The target was 8-oxo-dGTP diphosphatase from Gammaproteobacteria.

Target sequence: MKTIHAVAGILMRNSRLLVAERPKGKPYSGFWEFPGGKIEQNESGESALKRELQEELGIEVMAASHLFDHTYSYPDKIVHLEIWLVAEFSGEPKSLENQAIQWLTREEILSLPLLEGNWPVMDKLVSIF

Starting minibinder sequence: SEVEELEEQIVRLEKKKEKVEEKKKQGKMPPQVAENKIFFLQLLIDYVKKKLKEQKKKEKEQQ

All structures and effects described here were computed, with predicted complexes assessed at the binding interface, and none was measured.

## Step 1: binder positions 13 and 47

The binder received tyrosine in place of Leu13, which lay against target Phe129, and phenylalanine in place of Tyr47, which touched target Leu110, Trp119, Met122, Asp123 and Val126 and hydrogen-bonded to Asp123 and the Trp119 backbone. With these substitutions, the predicted complex seemed more loosely bound, and the starting design remained the incumbent. The binder shifted: Phe47 retained only Leu110 and Trp119, Tyr13 hydrogen-bonded to Asp123, and the first helix lost its bonds to the target backbone. Removing the Tyr47 hydroxyl may have released an anchor, although the larger residue at 13 could also have displaced the binder.

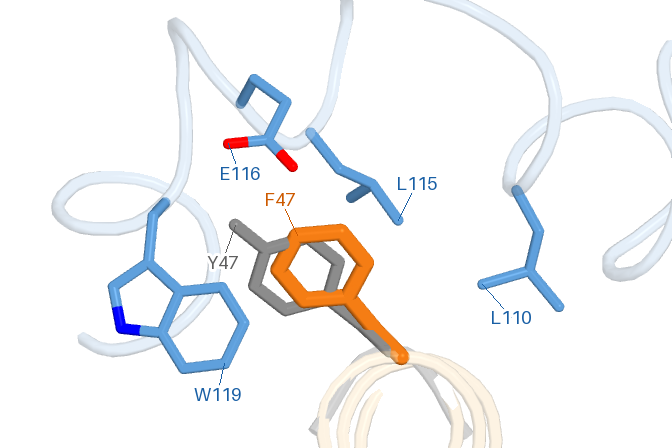
Phenylalanine in place of binder Tyr47 near target Leu110, Leu115, Glu116 and Trp119, with the old binder laid onto the new pose (old side chain gray, new orange, target residues blue). These views use one predicted model apiece and draw its polar contacts as dashes; the text goes by what most predictions agree on, which may be fewer bonds.

## Step 2: binder positions 13 and 42

Alanine was tried in place of Leu13, the neighbor of target Phe129, with methionine in place of Gln42, which rested on target Arg106. Predicted binding weakened, and the pair was dropped. Met42 still touched Arg106, but Ala13 had no stable partner, and the binder again moved and lost the first helix's backbone bonds. Both shifts involved replacing Leu13, suggesting that its fit against Phe129 helped position that helix.

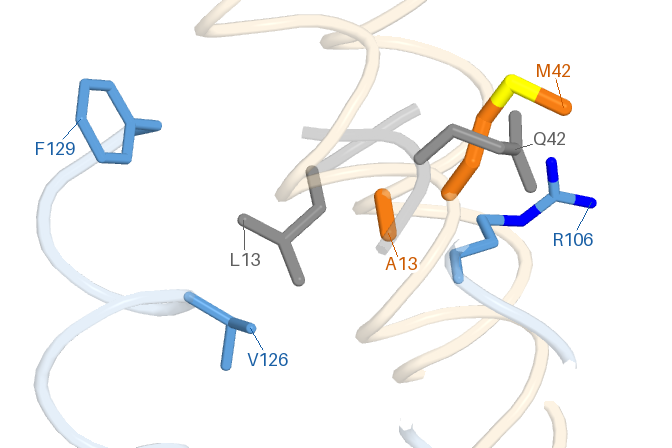
Methionine in place of binder Gln42 and alanine in place of Leu13, with target Arg106, Val126 and Phe129.

## Step 3: binder positions 39 and 44

This step put glutamine in place of Phe39, which contacted target Met12, Ser15, Arg16, Leu17 and Arg106, and proline in place of Leu44, which contacted target Leu125, Val126 and Phe129. Relative to the incumbent, predicted affinity fell sharply. No reliable binding arrangement emerged. Proline probably disrupted the binder's second helix, and both substitutions reduced the nonpolar surface facing the target.

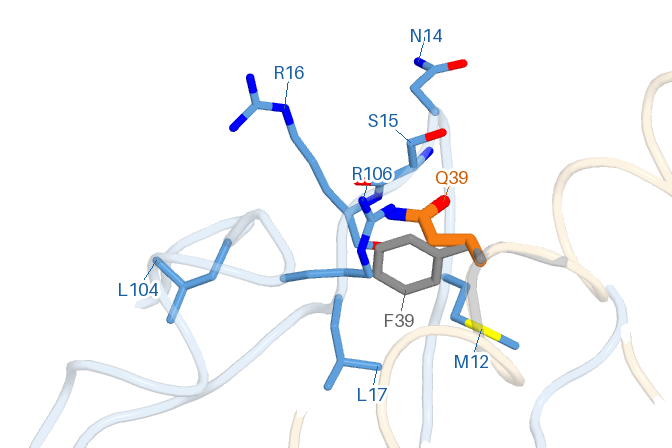
Glutamine in place of binder Phe39, laid onto the earlier pose near target Met12, Ser15, Arg16, Leu17 and Arg106.

## Step 4: binder positions 39 and 43

Tryptophan in place of Phe39, beside the target's Met12 to Leu17 stretch, was combined with tyrosine in place of Leu43, which nestled among target Arg106, Ile109, Leu110 and Met122. The modelled complex seemed far more loosely bound. Its geometry was too uncertain to assign contacts, but two enlarged side chains one helical turn apart may have overfilled the site.

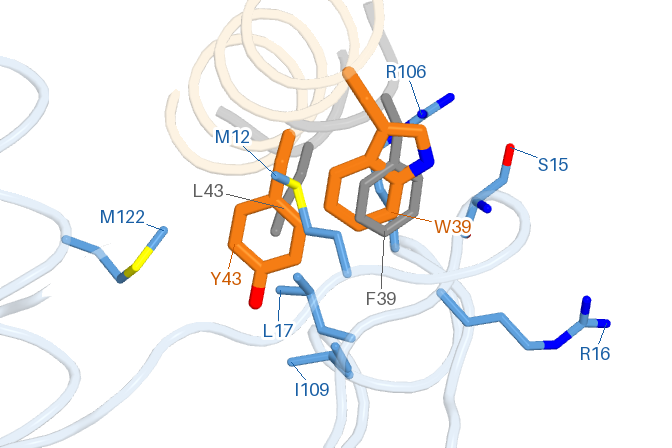
Tryptophan in place of binder Phe39 and tyrosine in place of Leu43, with target Met12, Leu17, Arg106, Ile109 and Met122.

## Step 5: binder positions 16 and 43

The variant carried serine in place of Lys16, which touched target Phe129 and hydrogen-bonded to its backbone, and arginine in place of Leu43, in the pocket lined by target Ile109, Leu110 and Met122. Computed binding weakened greatly, and the binder could not be placed with confidence. Arginine would have brought a positive charge into a largely nonpolar pocket beside target Arg106, while serine was probably too short to reach Phe129.

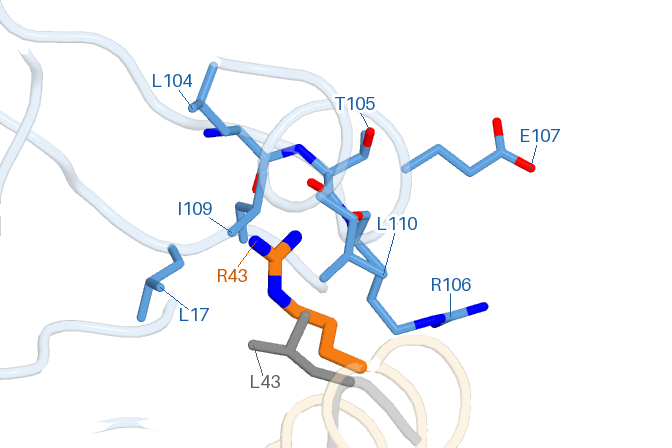
Arginine in place of binder Leu43, laid onto the earlier pose near target Leu17, Arg106, Ile109 and Leu110.

## Step 6: binder positions 11 and 39

Alanine was introduced in place of Val11, which had no persistent target contact, and methionine in place of Phe39, which spanned target Met12, Ser15, Arg16, Leu17 and Arg106. Against the incumbent, the pair raised predicted affinity, and both substitutions were carried forward. Ala11 stayed clear of the target, while Met39 kept Met12, Ser15 and Arg16. Binder Asn36 gained a hydrogen bond to the Ser15 backbone and binder Phe40 reached Leu17, although binder Lys50 lost its bond to the Leu110 backbone. The flexible methionine may have let its neighbors settle closer, but it was not tested alone.

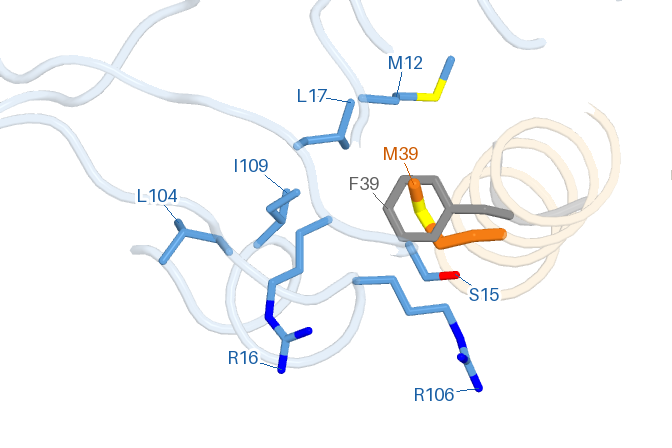
Methionine in place of binder Phe39, with target Met12, Ser15, Arg16, Leu17 and Arg106.

## Step 7: binder positions 35 and 36

Aspartate was used in place of both Glu35, which grazed target Ser15, and Asn36, which touched target Met12 and hydrogen-bonded to the Ser15 backbone. The predicted complex seemed more tightly bound, and this variant became the incumbent. Asp35 remained peripheral, whereas Asp36 kept the existing interactions and added contact with target Arg13. A negative charge plausibly suited a region bearing target Arg13 and Arg16, although no salt bridge was seen.

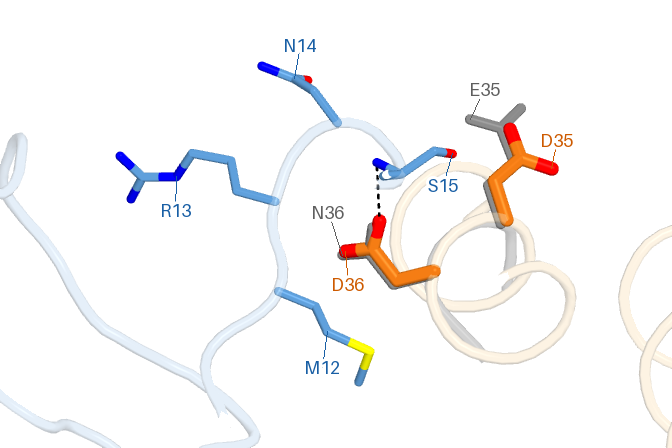
Aspartate in place of binder Asn36 and Glu35, with target Met12, Arg13, Asn14 and Ser15.

## Step 8: binder positions 16 and 40

Asparagine was placed at two sites: in place of Lys16, bonded to the target Phe129 backbone, and in place of Phe40, which covered target Ile10, Met12, Leu17, Leu125 and Phe129. Predicted binding weakened markedly, with no dependable pose. A small amide was probably a poor replacement for a ring filling a hydrophobic patch, and the shorter residue at 16 may have compounded the loss.

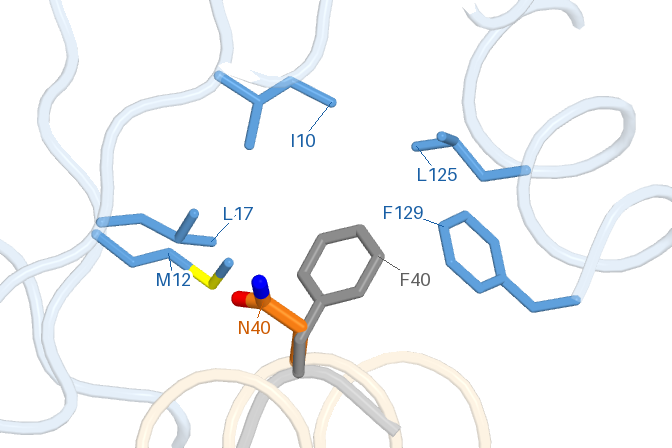
Asparagine in place of binder Phe40, laid onto the earlier pose near target Ile10, Met12, Leu17, Leu125 and Phe129.

## Step 9: binder positions 16, 32 and 48

This step combined arginine in place of Lys16, the partner of target Phe129; aspartate in place of Gln32, which had no regular contact; and alanine in place of Val48, which touched target Val126. With the incumbent as the baseline, computed affinity rose, and all three were retained. Arg16 and Ala48 preserved their predecessors' contacts, and Asp32 made none. Binder Arg12 gained contact with Phe129 and a hydrogen bond to the target Ser127 backbone. Arginine's long, hydrogen-bonding side chain may have suited the end of the target chain, and alanine may have allowed a closer approach, but their contributions were not separated.

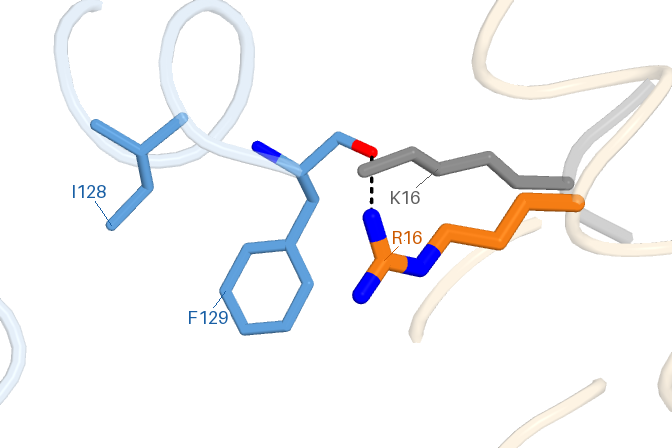
Arginine in place of binder Lys16, with target Ile128 and Phe129.

## Step 10: binder positions 46 and 48

The binder received methionine in place of Asp46, which formed a salt bridge with target Arg106 and touched Leu110, and histidine in place of Ala48, next to target Val126. The modelled complex seemed much more loosely bound, and its arrangement was unresolved. Methionine could not maintain the charge pair, and histidine may have been too bulky where valine and alanine had both fitted.

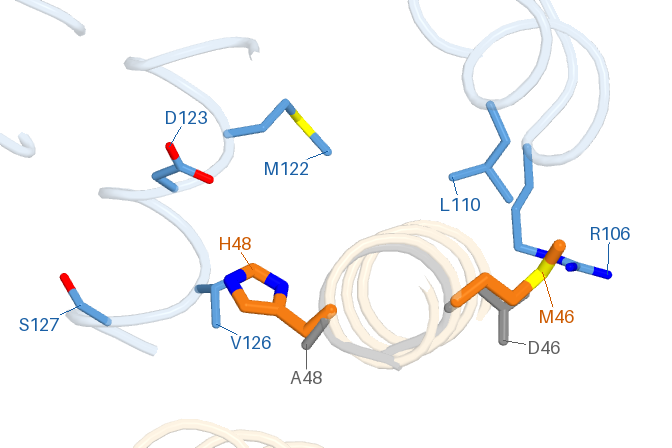
Methionine in place of binder Asp46 and histidine in place of Ala48, laid onto the earlier pose near target Arg106, Leu110, Asp123 and Val126.

## Step 11: binder positions 41 and 51

Phenylalanine in place of Leu41, by then only brushing target Phe129, was paired with arginine in place of Lys51, which formed a salt bridge with target Asp123. Predicted binding held roughly steady, and the incumbent stood. Phe41 lay against Phe129 and Arg51 kept the bridge. Binder Leu13 gained contact with target Val126 while binder Arg12 lost its bond to that residue's backbone, so gains and losses may have cancelled.

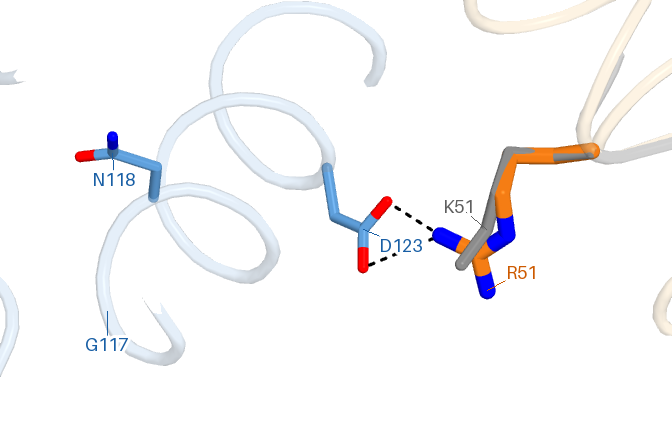
Arginine in place of binder Lys51, with target Gly117, Asn118 and Asp123.

## Step 12: binder positions 13, 16 and 47

The substitutions were arginine in place of Leu13 and glycine in place of Arg16, both of which contacted target Phe129, and glutamate in place of Tyr47, which lay on target Met122 and Val126 and hydrogen-bonded to Asp123. Compared with the incumbent, predicted affinity dropped steeply. No credible pose was obtained. Glutamate probably repelled Asp123 while giving up the ring's packing, and the other changes likely loosened the hold on Phe129.

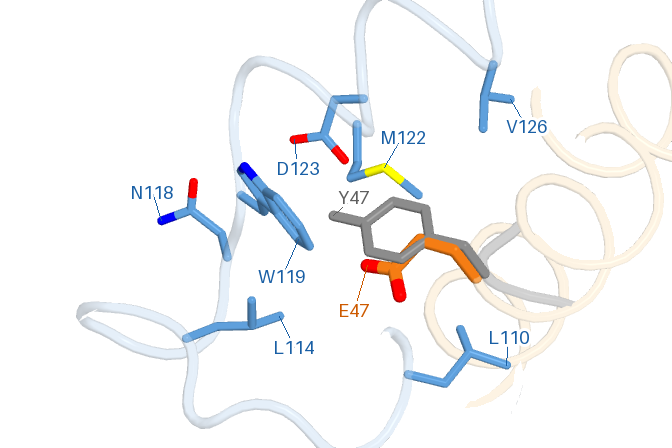
Glutamate in place of binder Tyr47, laid onto the earlier pose near target Trp119, Met122, Asp123 and Val126.

## Step 13: binder positions 51 and 61

Arginine in place of Lys51, the charge partner of target Asp123, was combined with alanine in place of Glu61, which had no lasting target contact. The predicted complex seemed about as tightly bound, and neither change was adopted. Ala61 remained off the interface, and Arg51 only skimmed target Glu116 and Asp123, suggesting that a firm salt bridge here was not essential.

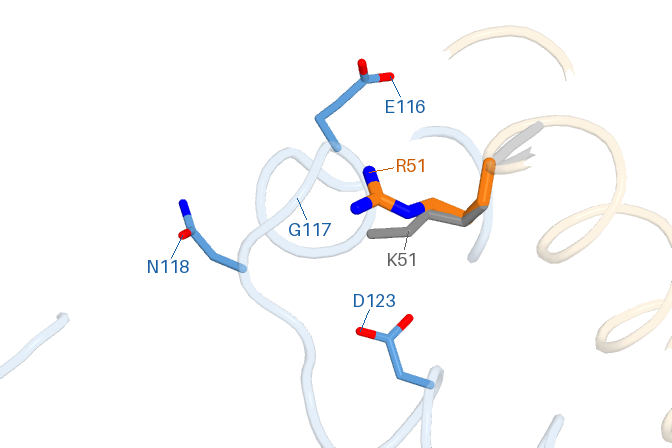
Arginine in place of binder Lys51, with target Glu116, Gly117, Asn118 and Asp123.

## Step 14: binder positions 51 and 54

Arginine in place of Lys51, opposite target Asp123, was next tested with methionine in place of Glu54, another residue without a consistent partner. Computed binding was essentially unchanged, and the incumbent was kept. Arg51 bridged to Asp123, and Met54 did not engage the target. Lysine and arginine thus appeared interchangeable at 51, presumably because either supplied a long, positive side chain.

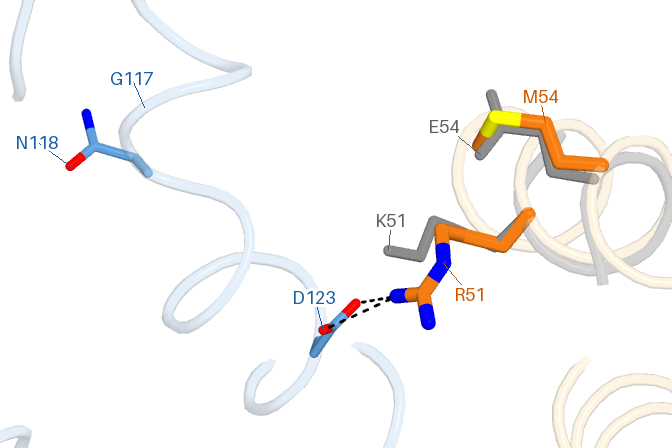
Arginine in place of binder Lys51 and methionine in place of Glu54, with target Gly117, Asn118 and Asp123.

## Step 15: binder positions 44 and 46

This variant had phenylalanine in place of Leu44, seated among target Met122, Leu125, Val126 and Phe129, and serine in place of Asp46, paired with target Arg106. Against the incumbent, predicted affinity was far lower, and the binder's placement was uncertain. The ring may have crowded a site that fitted leucine, while serine, like methionine earlier, lacked the charge to pair with Arg106.

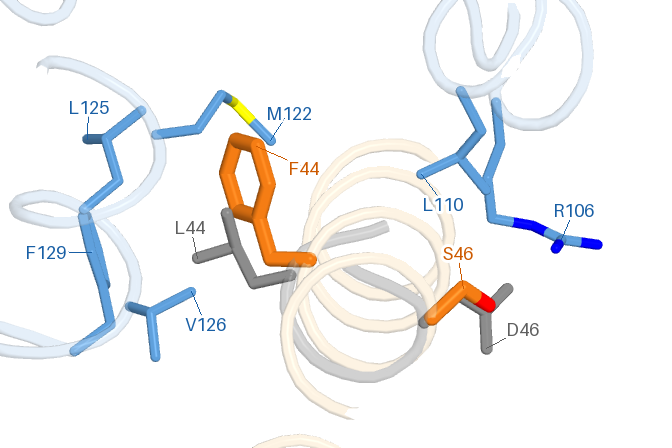
Phenylalanine in place of binder Leu44 and serine in place of Asp46, laid onto the earlier pose near target Arg106, Met122, Leu125, Val126 and Phe129.

## Step 16: binder positions 39 and 44

Lysine was tried in place of Met39, which touched target Met12, Ser15, Arg16 and Arg106, with alanine in place of Leu44, in the hydrophobic site around target Leu125. The modelled complex seemed far more loosely bound, and no trustworthy contacts could be assigned. Lysine would have faced the target's arginines, and alanine probably left the leucine site underfilled.

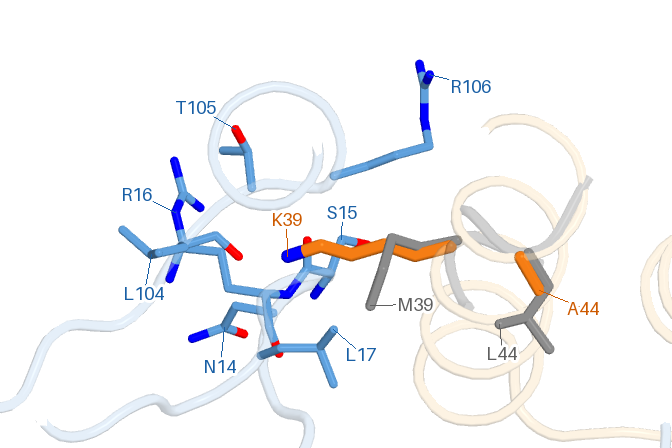
Alanine in place of binder Leu44 and lysine in place of Met39, laid onto the earlier pose near target Ser15, Arg16, Leu17 and Arg106.

## The resulting design and the target's preferences

The best design was the incumbent from step 9, which carried Ala11, Arg16, Asp32, Asp35, Asp36, Met39 and Ala48. Its interface was modelled with confidence, and it was predicted to bind far better than the starting design.

Final sequence: SEVEELEEQIARLEKRKEKVEEKKKQGKMPPDVADDKIMFLQLLIDYAKKKLKEQKKKEKEQQ

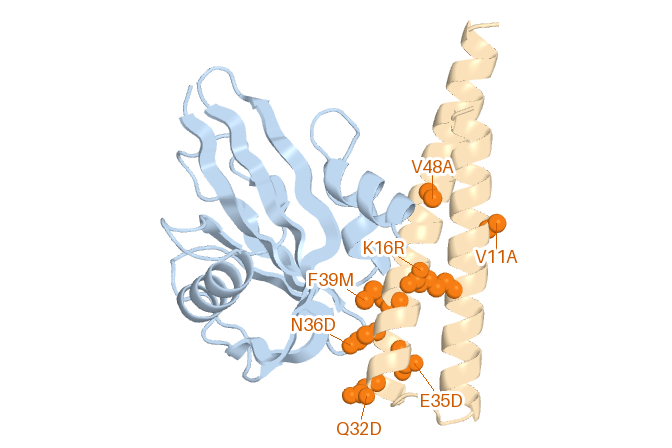
The whole final complex, with the target pale blue, the binder pale orange and side chains that differ from the start as orange spheres.

The predictions favored a hydrophobic core on the binder's second helix: Phe40 over target Ile10, Met12, Leu125 and Phe129; Leu43 against target Ile109, Leu110 and Met122; and Leu44 against target Met122, Leu125, Val126 and Phe129. Beside this core, they favored flexible, nonpolar methionine at 39 and a small side chain at 48.

Around the edge, the favored designs complemented the target's charges, with binder Asp36 near Arg13, Asp46 paired with Arg106, and lysine or arginine at 51 near Asp123. Binder Tyr47 supplied both a ring for packing and a hydroxyl for Asp123. On the first helix, Leu13 rested on target Phe129, while Arg12 and Arg16 bonded to the backbone at the target chain's end.

Because substitutions were always tested in groups, the individual preferences remained inferences. Taken together, the predictions argued against polar, charged or differently sized residues in the core, proline in the second helix, short side chains at 16, removal of the negative charge at 46, and like charges facing target Arg106 or Asp123.